The target is a DUF6194 domain-containing protein from Actinomycetes, possibly a single domain of the full protein.

Target sequence: MTEKDIIEFVTGLPGVVVFTAGPDTAAPEVAWGDTFVYYAPDGKVPERQQPFATIVTKDYPGFDTASDLNRPEVFRLNVVAGRAMFERLLGYPPAAHAEHHAGIDYTVTDRVLPHPVYAVQGWISILNPGEQARPLLTDAHARAAARHR

The binder is a 69-residue minibinder with three helices, starting from this sequence: NLFKGWKKMSEEERAAAIEEFIRQFEQGFDASPAEYAALDDDSEEALELAWKTSFFNALMLLQREIDAN

A model of the two together, with the target as the first chain:
Amino acid sequence: MTEKDIIEFVTGLPGVVVFTAGPDTAAPEVAWGDTFVYYAPDGKVPERQQPFATIVTKDYPGFDTASDLNRPEVFRLNVVAGRAMFERLLGYPPAAHAEHHAGIDYTVTDRVLPHPVYAVQGWISILNPGEQARPLLTDAHARAAARHR
Amino acid sequence: NLFKGWKKMSEEERAAAIEEFIRQFEQGFDASPAEYAALDDDSEEALELAWKTSFFNALMLLQREIDAN
Repeated sequence: MTEKDIIEFVTGLPGVVVFTAGPDTAAPEVAWGDTFVYYAPDGKVPERQQPFATIVTKDYPGFDTASDLNRPEVFRLNVVAGRAMFERLLGYPPAAHAEHHAGIDYTVTDRVLPHPVYAVQGWISILNPGEQARPLLTDAHARAAARHR
Repeated sequence: NLFKGWKKMSEEERAAAIEEFIRQFEQGFDASPAEYAALDDDSEEALELAWKTSFFNALMLLQREIDAN
């Protein structure tokens, strides 16, 4: 799936607001090009609510560099999996991530990986995902909708 | 204040201030994975920590600090 395919897919889900950082947004220039996906049934980007998915297109030096995103045509889809789904996909719970971090190749494409920074919070990542992104996004959307209440 | 005099800074000075802001966020972030792992999922404490450690939230605060200077 391309970034456009992913944005089109999540926009079709109920109550989803998609925000791509750019010059017409309040987001700082360093974040421009990144996409944030919210469950926000009132149509407004929430000030304090976290997204359930993001698309990151570049490394953030000093913070988020493990995926080597400064390669041409490479992007990272990040999705909230939660504890149970994270463990089912990766074979260990989010709380145990520190024990697994050093052994992971975060640069591979179309493979479910723990999020390099936020795995302990139940986030997963897939670089340039195939069709497996659809059920993961659907599950994260359902979880975000259930929590919003 | 990393952004004091922002309007008069060169491009190099502005880039350095942004890089230092990110570095300070990362230093404050280092302990949060262990702290989060000790909390119950979906607890108010876990949700508050997730918000405080949100990199996107940190970037929005950065822009507000820039605009204030």

The site on the target is made largely of loops. They present aromatic and nonpolar side chains, including P28, Y60, F63, Y118 and V120, along with F36 from a strand. Target arginines such as R48, R83 and R147 add positive charge. All structures here are computed, and each outcome reflects a model's assessment of the interface, not an experiment.

What happens when the edit D41E lengthens an acidic side chain in a binder loop?

Prediction: The edit is predicted to stabilize the complex and becomes the baseline, the design on which further edits are built. Binder D41 forms a salt bridge with target R83. E41 still lies against that arginine but hydrogen-bonds to its backbone, while its own backbone bonds to target R147. Binder Y36 also gains a backbone hydrogen bond to target R83, so the extra reach may let the loop settle better.

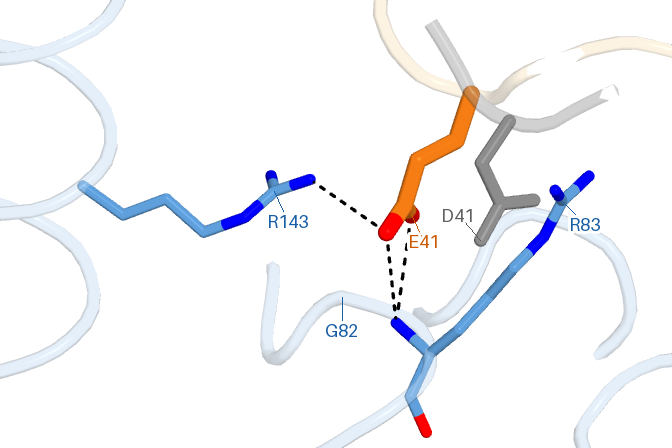
D41E near target G82, R83 and R143, with the old side chain in gray, the new one in orange and target residues in blue. In every panel, a dashed line is a polar contact in that particular model; the discussion ignores those that don't recur across predictions.

How does F55V, in the binder's third helix, fare?

Prediction: It is strongly disfavored by the calculation. Binder F55 rests against target Y60 and F63, and its backbone hydrogen-bonds to target Y118. With valine, the binder cannot be placed reliably, so there are no new contacts to compare. A small branched side chain probably cannot fill the space among these rings.

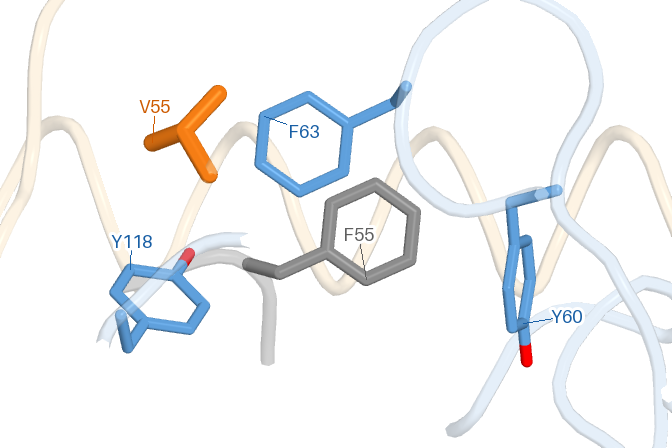
F55V laid onto the baseline's pose, with target Y60, F63 and Y118.

What about F55Y at the same position?

Prediction: This edit is predicted to be harmful, though less so than valine, and F55 stays. Tyrosine keeps the old contacts and also leans on target Y118, but other binder residues lose contacts with target F19, A26 and F63. Making room for the hydroxyl may shift the binder.

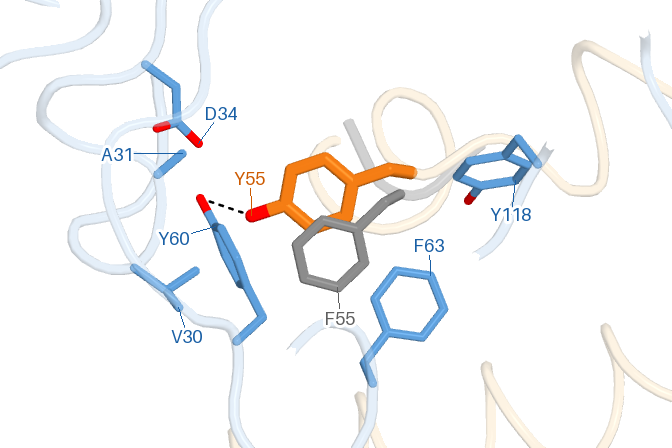
F55Y among target D34, Y60, F63 and Y118.

What does reversing a binder charge with K8E do?

Prediction: The predicted effect is neutral, and the baseline stands. Neither side chain at this loop position makes lasting contact with the target, which likely explains the indifference.

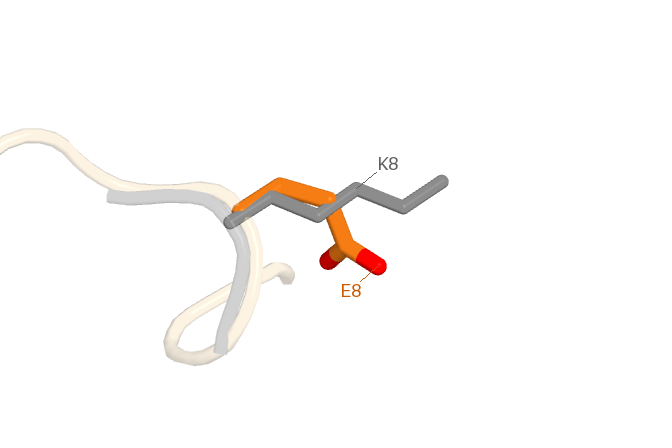
K8E, with the old binder laid onto the new pose and no target residue close enough to draw.

How does the complex respond to I22F in the binder's first helix?

Prediction: The edit is predicted to stabilize it greatly and joins the baseline. Isoleucine has no consistent partner, whereas phenylalanine reaches target Y60 and F63, plausibly covering aromatic surface that the shorter side chain cannot. Binder F29 and F55 give up contact with target F63, while new contacts form with target Q50, P61 and R147.

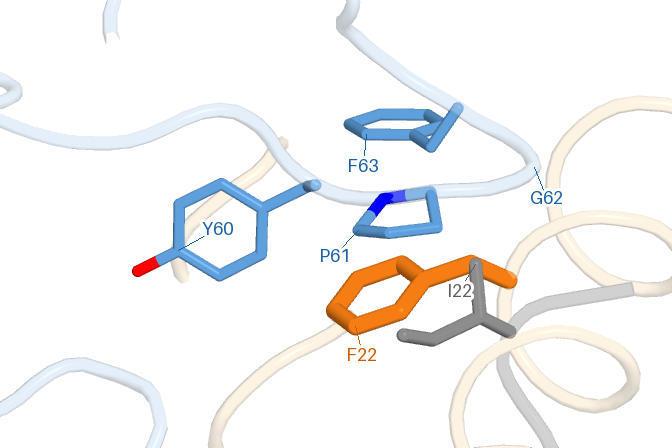
I22F beside target Y60, P61, G62 and F63.

What follows when R23Q and S54Y are made together?

Prediction: The pair is predicted to be very harmful and is dropped. Binder Q23 sits more firmly on target G62 than the arginine does. Binder S54 touches target Q50, and tyrosine extends to target F36 and P51, while binder L59 loses its contact with that F36. The bulky ring may displace the leucine, although the two edits are not tested separately.

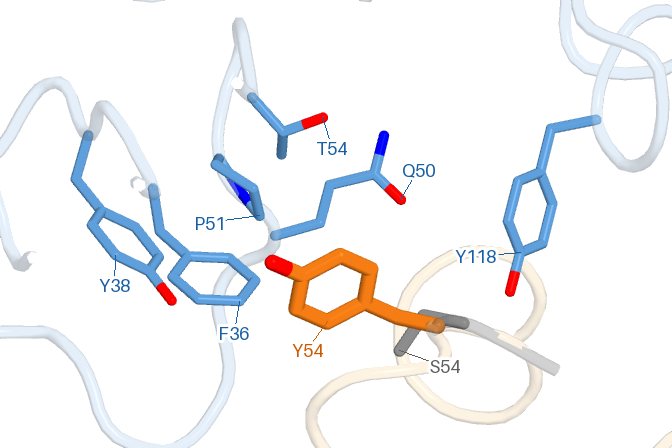
S54Y with target F36, Y38, Q50 and P51.

Where do Y36R and D40N take the design?

Prediction: The predicted effect is negative, so neither is kept. Binder R36 still contacts target V120 and Q121, and position 40 remains only loosely engaged. However, the hydrogen bonds linking binder positions 36, 39 and 41 to target R83 disappear. The gains, including a salt bridge from binder E41 to that arginine, apparently do not compensate.

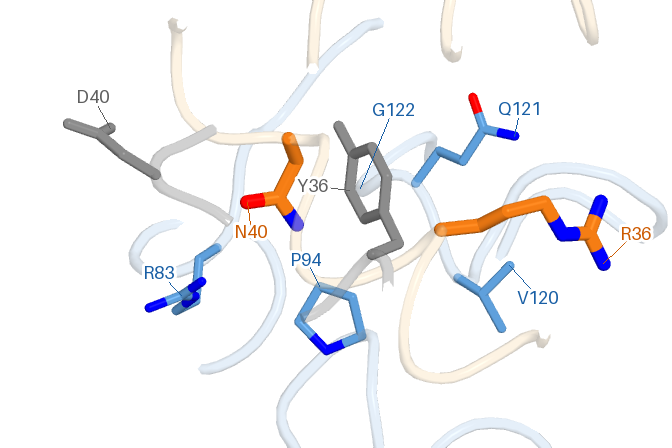
Y36R and D40N near target R83, P94, V120 and Q121.

What is the effect of L59Y in the third helix?

Prediction: It is predicted to destabilize the complex severely, and leucine stays. Binder L59 nestles against target P28, A31 and F36. Tyrosine adds target A27, but binder F56 loses target F36 and binder L62 loses target P28. The ring seems too large to fit without pushing its neighbors away.

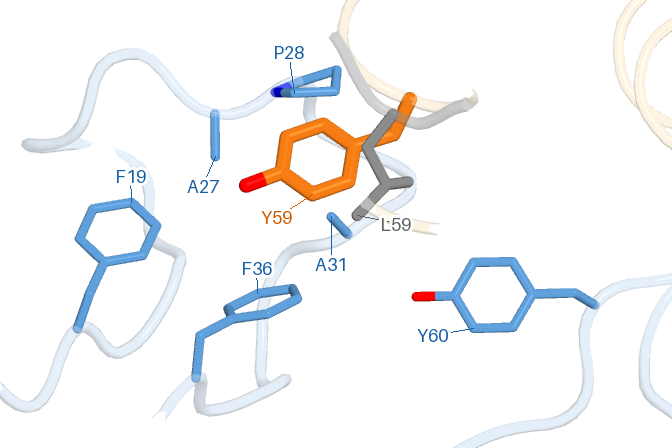
L59Y among target A27, P28, A31 and F36.

How do E26R and F56P fare as a pair?

Prediction: They are favored by the calculation, and both enter the baseline. Binder E26 simply lies against target F63, whereas R26 also hydrogen-bonds to its backbone and reaches target V117. At binder position 56, proline keeps target F36 and trades target F19 for P51. Proline often suits the beginning of a helix, where this one sits, but this trial cannot divide the credit.

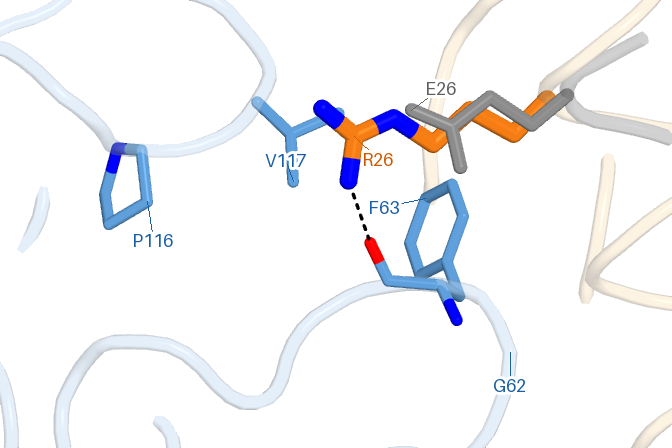
E26R beside target G62, F63, P116 and V117.

What if E41L and E48V replace two binder acids with nonpolar residues?

Prediction: The combination is predicted to be harmful and is set aside. Binder L41 touches target R83, P94 and Q121 but lacks the glutamate's hydrogen bonds and the salt bridge it makes with target R143 in the baseline. Binder V48 loses the salt bridge to target R48. Nonpolar contact appears a poor substitute among these arginines.

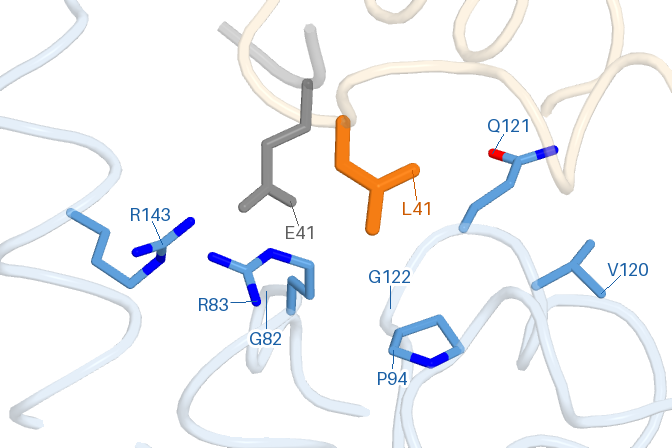
E41L with target R83, P94, Q121 and R143.

What comes of combining R26V with D40E?

Prediction: The pair is predicted to be harmless but brings no gain, so the baseline holds. Binder V26 keeps contact with target F63 while losing the hydrogen bond to it and the reach to target V117. Either acid at binder position 40 only grazes target R83. The extra contacts of binder R26 may therefore be dispensable.

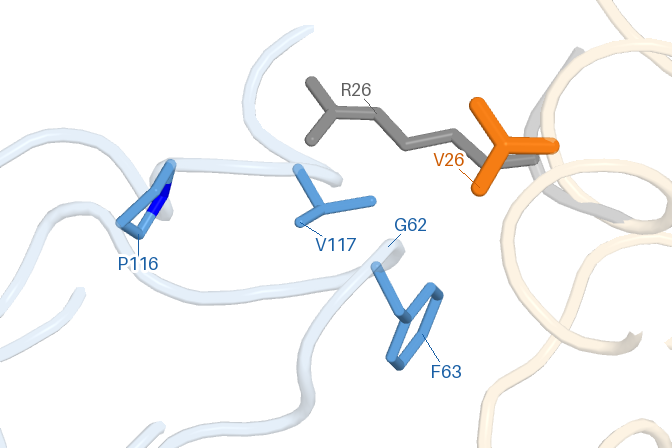
R26V near target F63 and V117.

How does the design respond to E19Y and W51E?

Prediction: The calculation shows no real preference, and neither is adopted. Binder Y19 adds target G62 to an existing contact with target P61. Binder W51 spreads over target E47, R48 and Q49, whereas E51 forms a salt bridge with that arginine as binder E48 loses its own. These exchanges may cancel out.

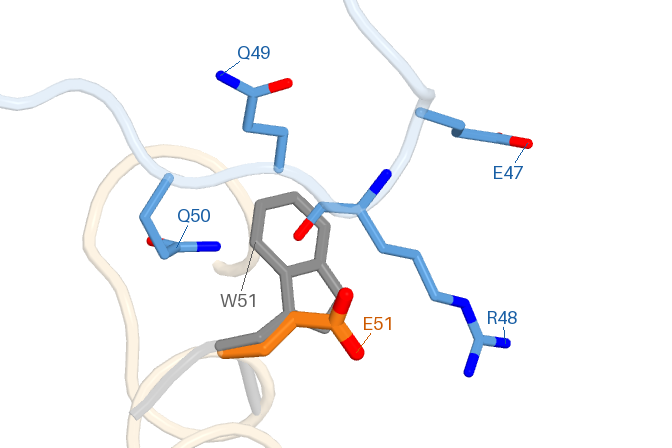
W51E alongside target E47, R48, Q49 and Q50.

What do F29V and P33A do in the first helix?

Prediction: Together they are predicted to be helpful, and both are carried forward. Binder F29 contacts target F63, V117 and Y118, and valine retains only the last. Binder A33 sits on target V120 just as proline does. The contacts do not explain the gain, though alanine may suit the helix better, or valine may ease crowding.

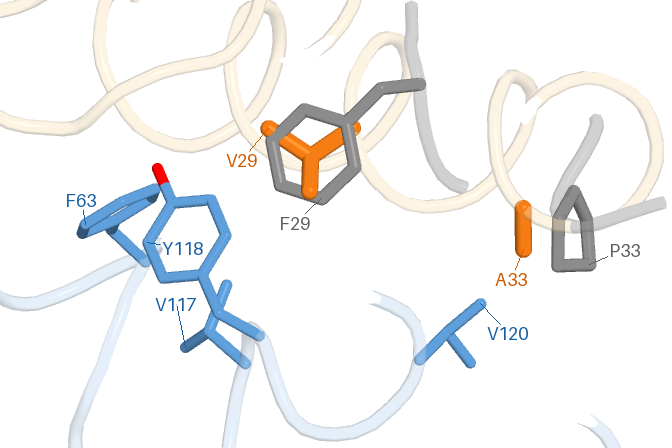
F29V and P33A with target F63, V117, Y118 and V120.

What happens when S54A removes a hydroxyl from a binder loop?

Prediction: The predicted effect is negligible, and serine stays. Serine rests on target Q50, while alanine only brushes target Q50 and Y118, suggesting that the hydroxyl contributes little.

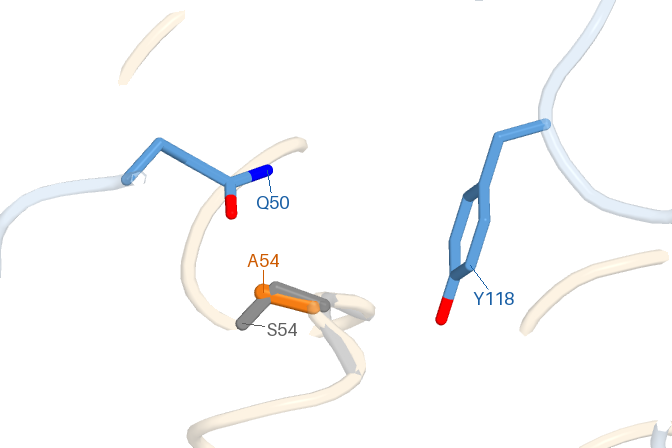
S54A near target Q50 and Y118.

How do L59F and L62R play out in the third helix?

Prediction: They are heavily disfavored by the calculation and are discarded. Binder F59 adds target V30 and Y60 to the leucine's partners. Binder position 62 moves from target P28 to V30, and binder Q63 also leaves that proline. Either edit could be responsible, but the resemblance to L59Y suggests that a ring at position 59 crowds the helix.

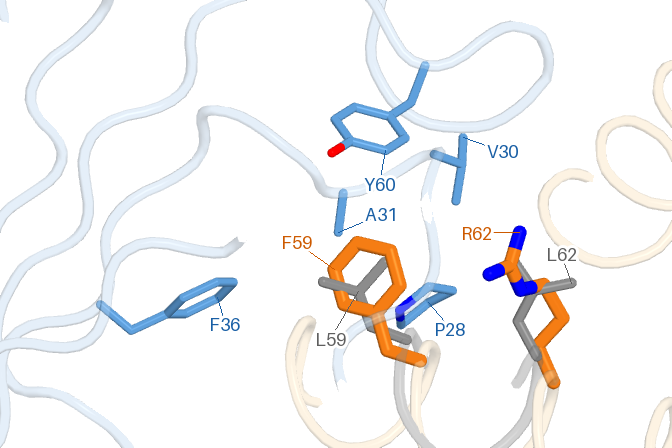
L59F and L62R among target P28, V30, A31, F36 and Y60.

What does S54Q change?

Prediction: It is predicted to leave stability about the same and is not retained. Glutamine adds a hydrogen bond to target Q50 and reaches target Y118 and W123. Meanwhile, binder A50 loses its backbone bond to target Q50 and binder Y36 loses target V120, which may offset those gains.

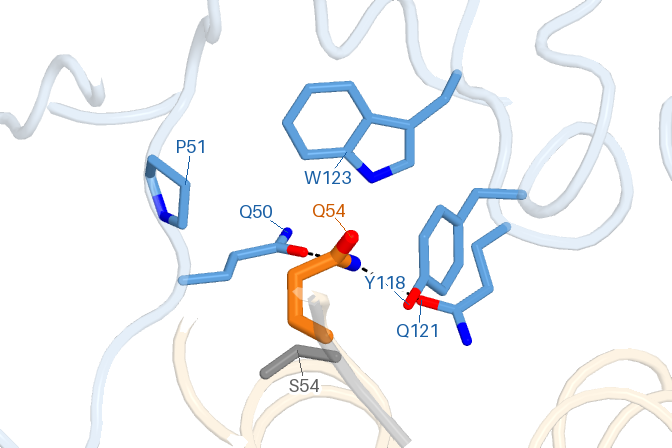
S54Q with target Q50, Y118 and W123.

What about R23K with Q27E, both in the first helix?

Prediction: The edits are predicted to be neither helpful nor harmful, leaving the baseline as it is. Either basic residue at binder position 23 only skims target G62, and position 27 has no regular partner before or after.

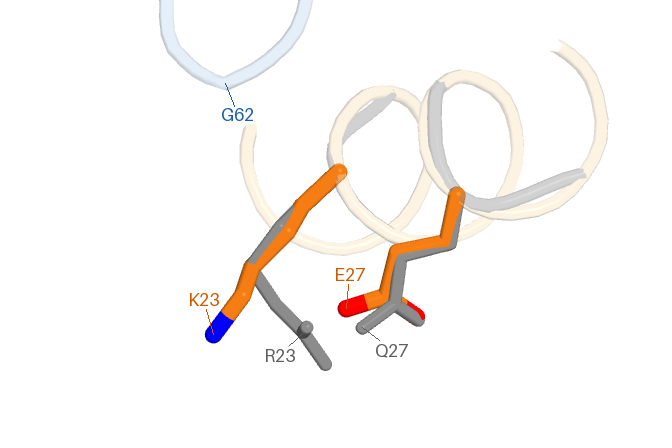
R23K and Q27E with target G62.

How does the design fare with R26A?

Prediction: The edit is predicted to be harmless, with no advantage, so arginine stays. Alanine still touches target F63 but gives up the hydrogen bond and target V117. As with valine, this suggests that arginine is not essential, and that the earlier paired gain may come from F56P or from removing the glutamate.

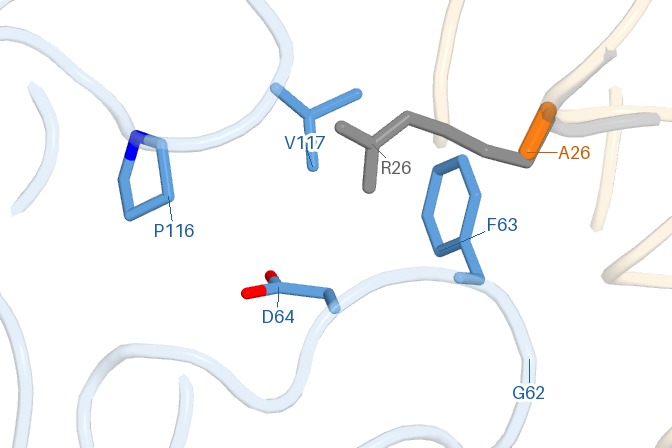
R26A beside target F63, D64 and V117.

The best design overall carries I22F, E26R, F29V, P33A, D41E and F56P. The calculation favors it far above the start and models its interface with confidence.

Final sequence: NLFKGWKKMSEEERAAAIEEFFRQFRQGVDASAAEYAALDEDSEEALELAWKTSFPNALMLLQREIDAN

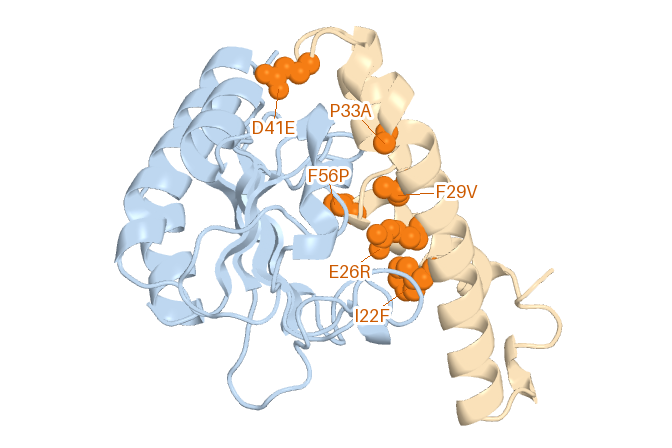
The whole final complex, with the target in pale blue, the binder in pale orange and side chains that differ from the start as orange spheres.

Against this target, the predictions favor phenylalanines at binder positions 22 and 55 to meet target Y60 and F63, and leucine at position 59 against target P28, A31 and F36. Around this nonpolar core they favor polar partners for the target's arginines: binder E41 and nearby backbone groups at target R83, R143 and R147, and an acid within reach of target R48. Binder V29, A33 and P56 belong to favored pairs of edits, though none is tested alone. Binder positions 8, 26 and 27 accept the changes tried, and position 54 takes serine, alanine or glutamine.

The predictions argue against valine or tyrosine at binder position 55 and aromatic rings at 59. Paired edits also caution against tyrosine at 54, disturbing the hydrogen bonds around target R83, and making binder positions 41 and 48 nonpolar. A larger side chain that touches more of the target is not automatically favored, so check what its neighbors lose.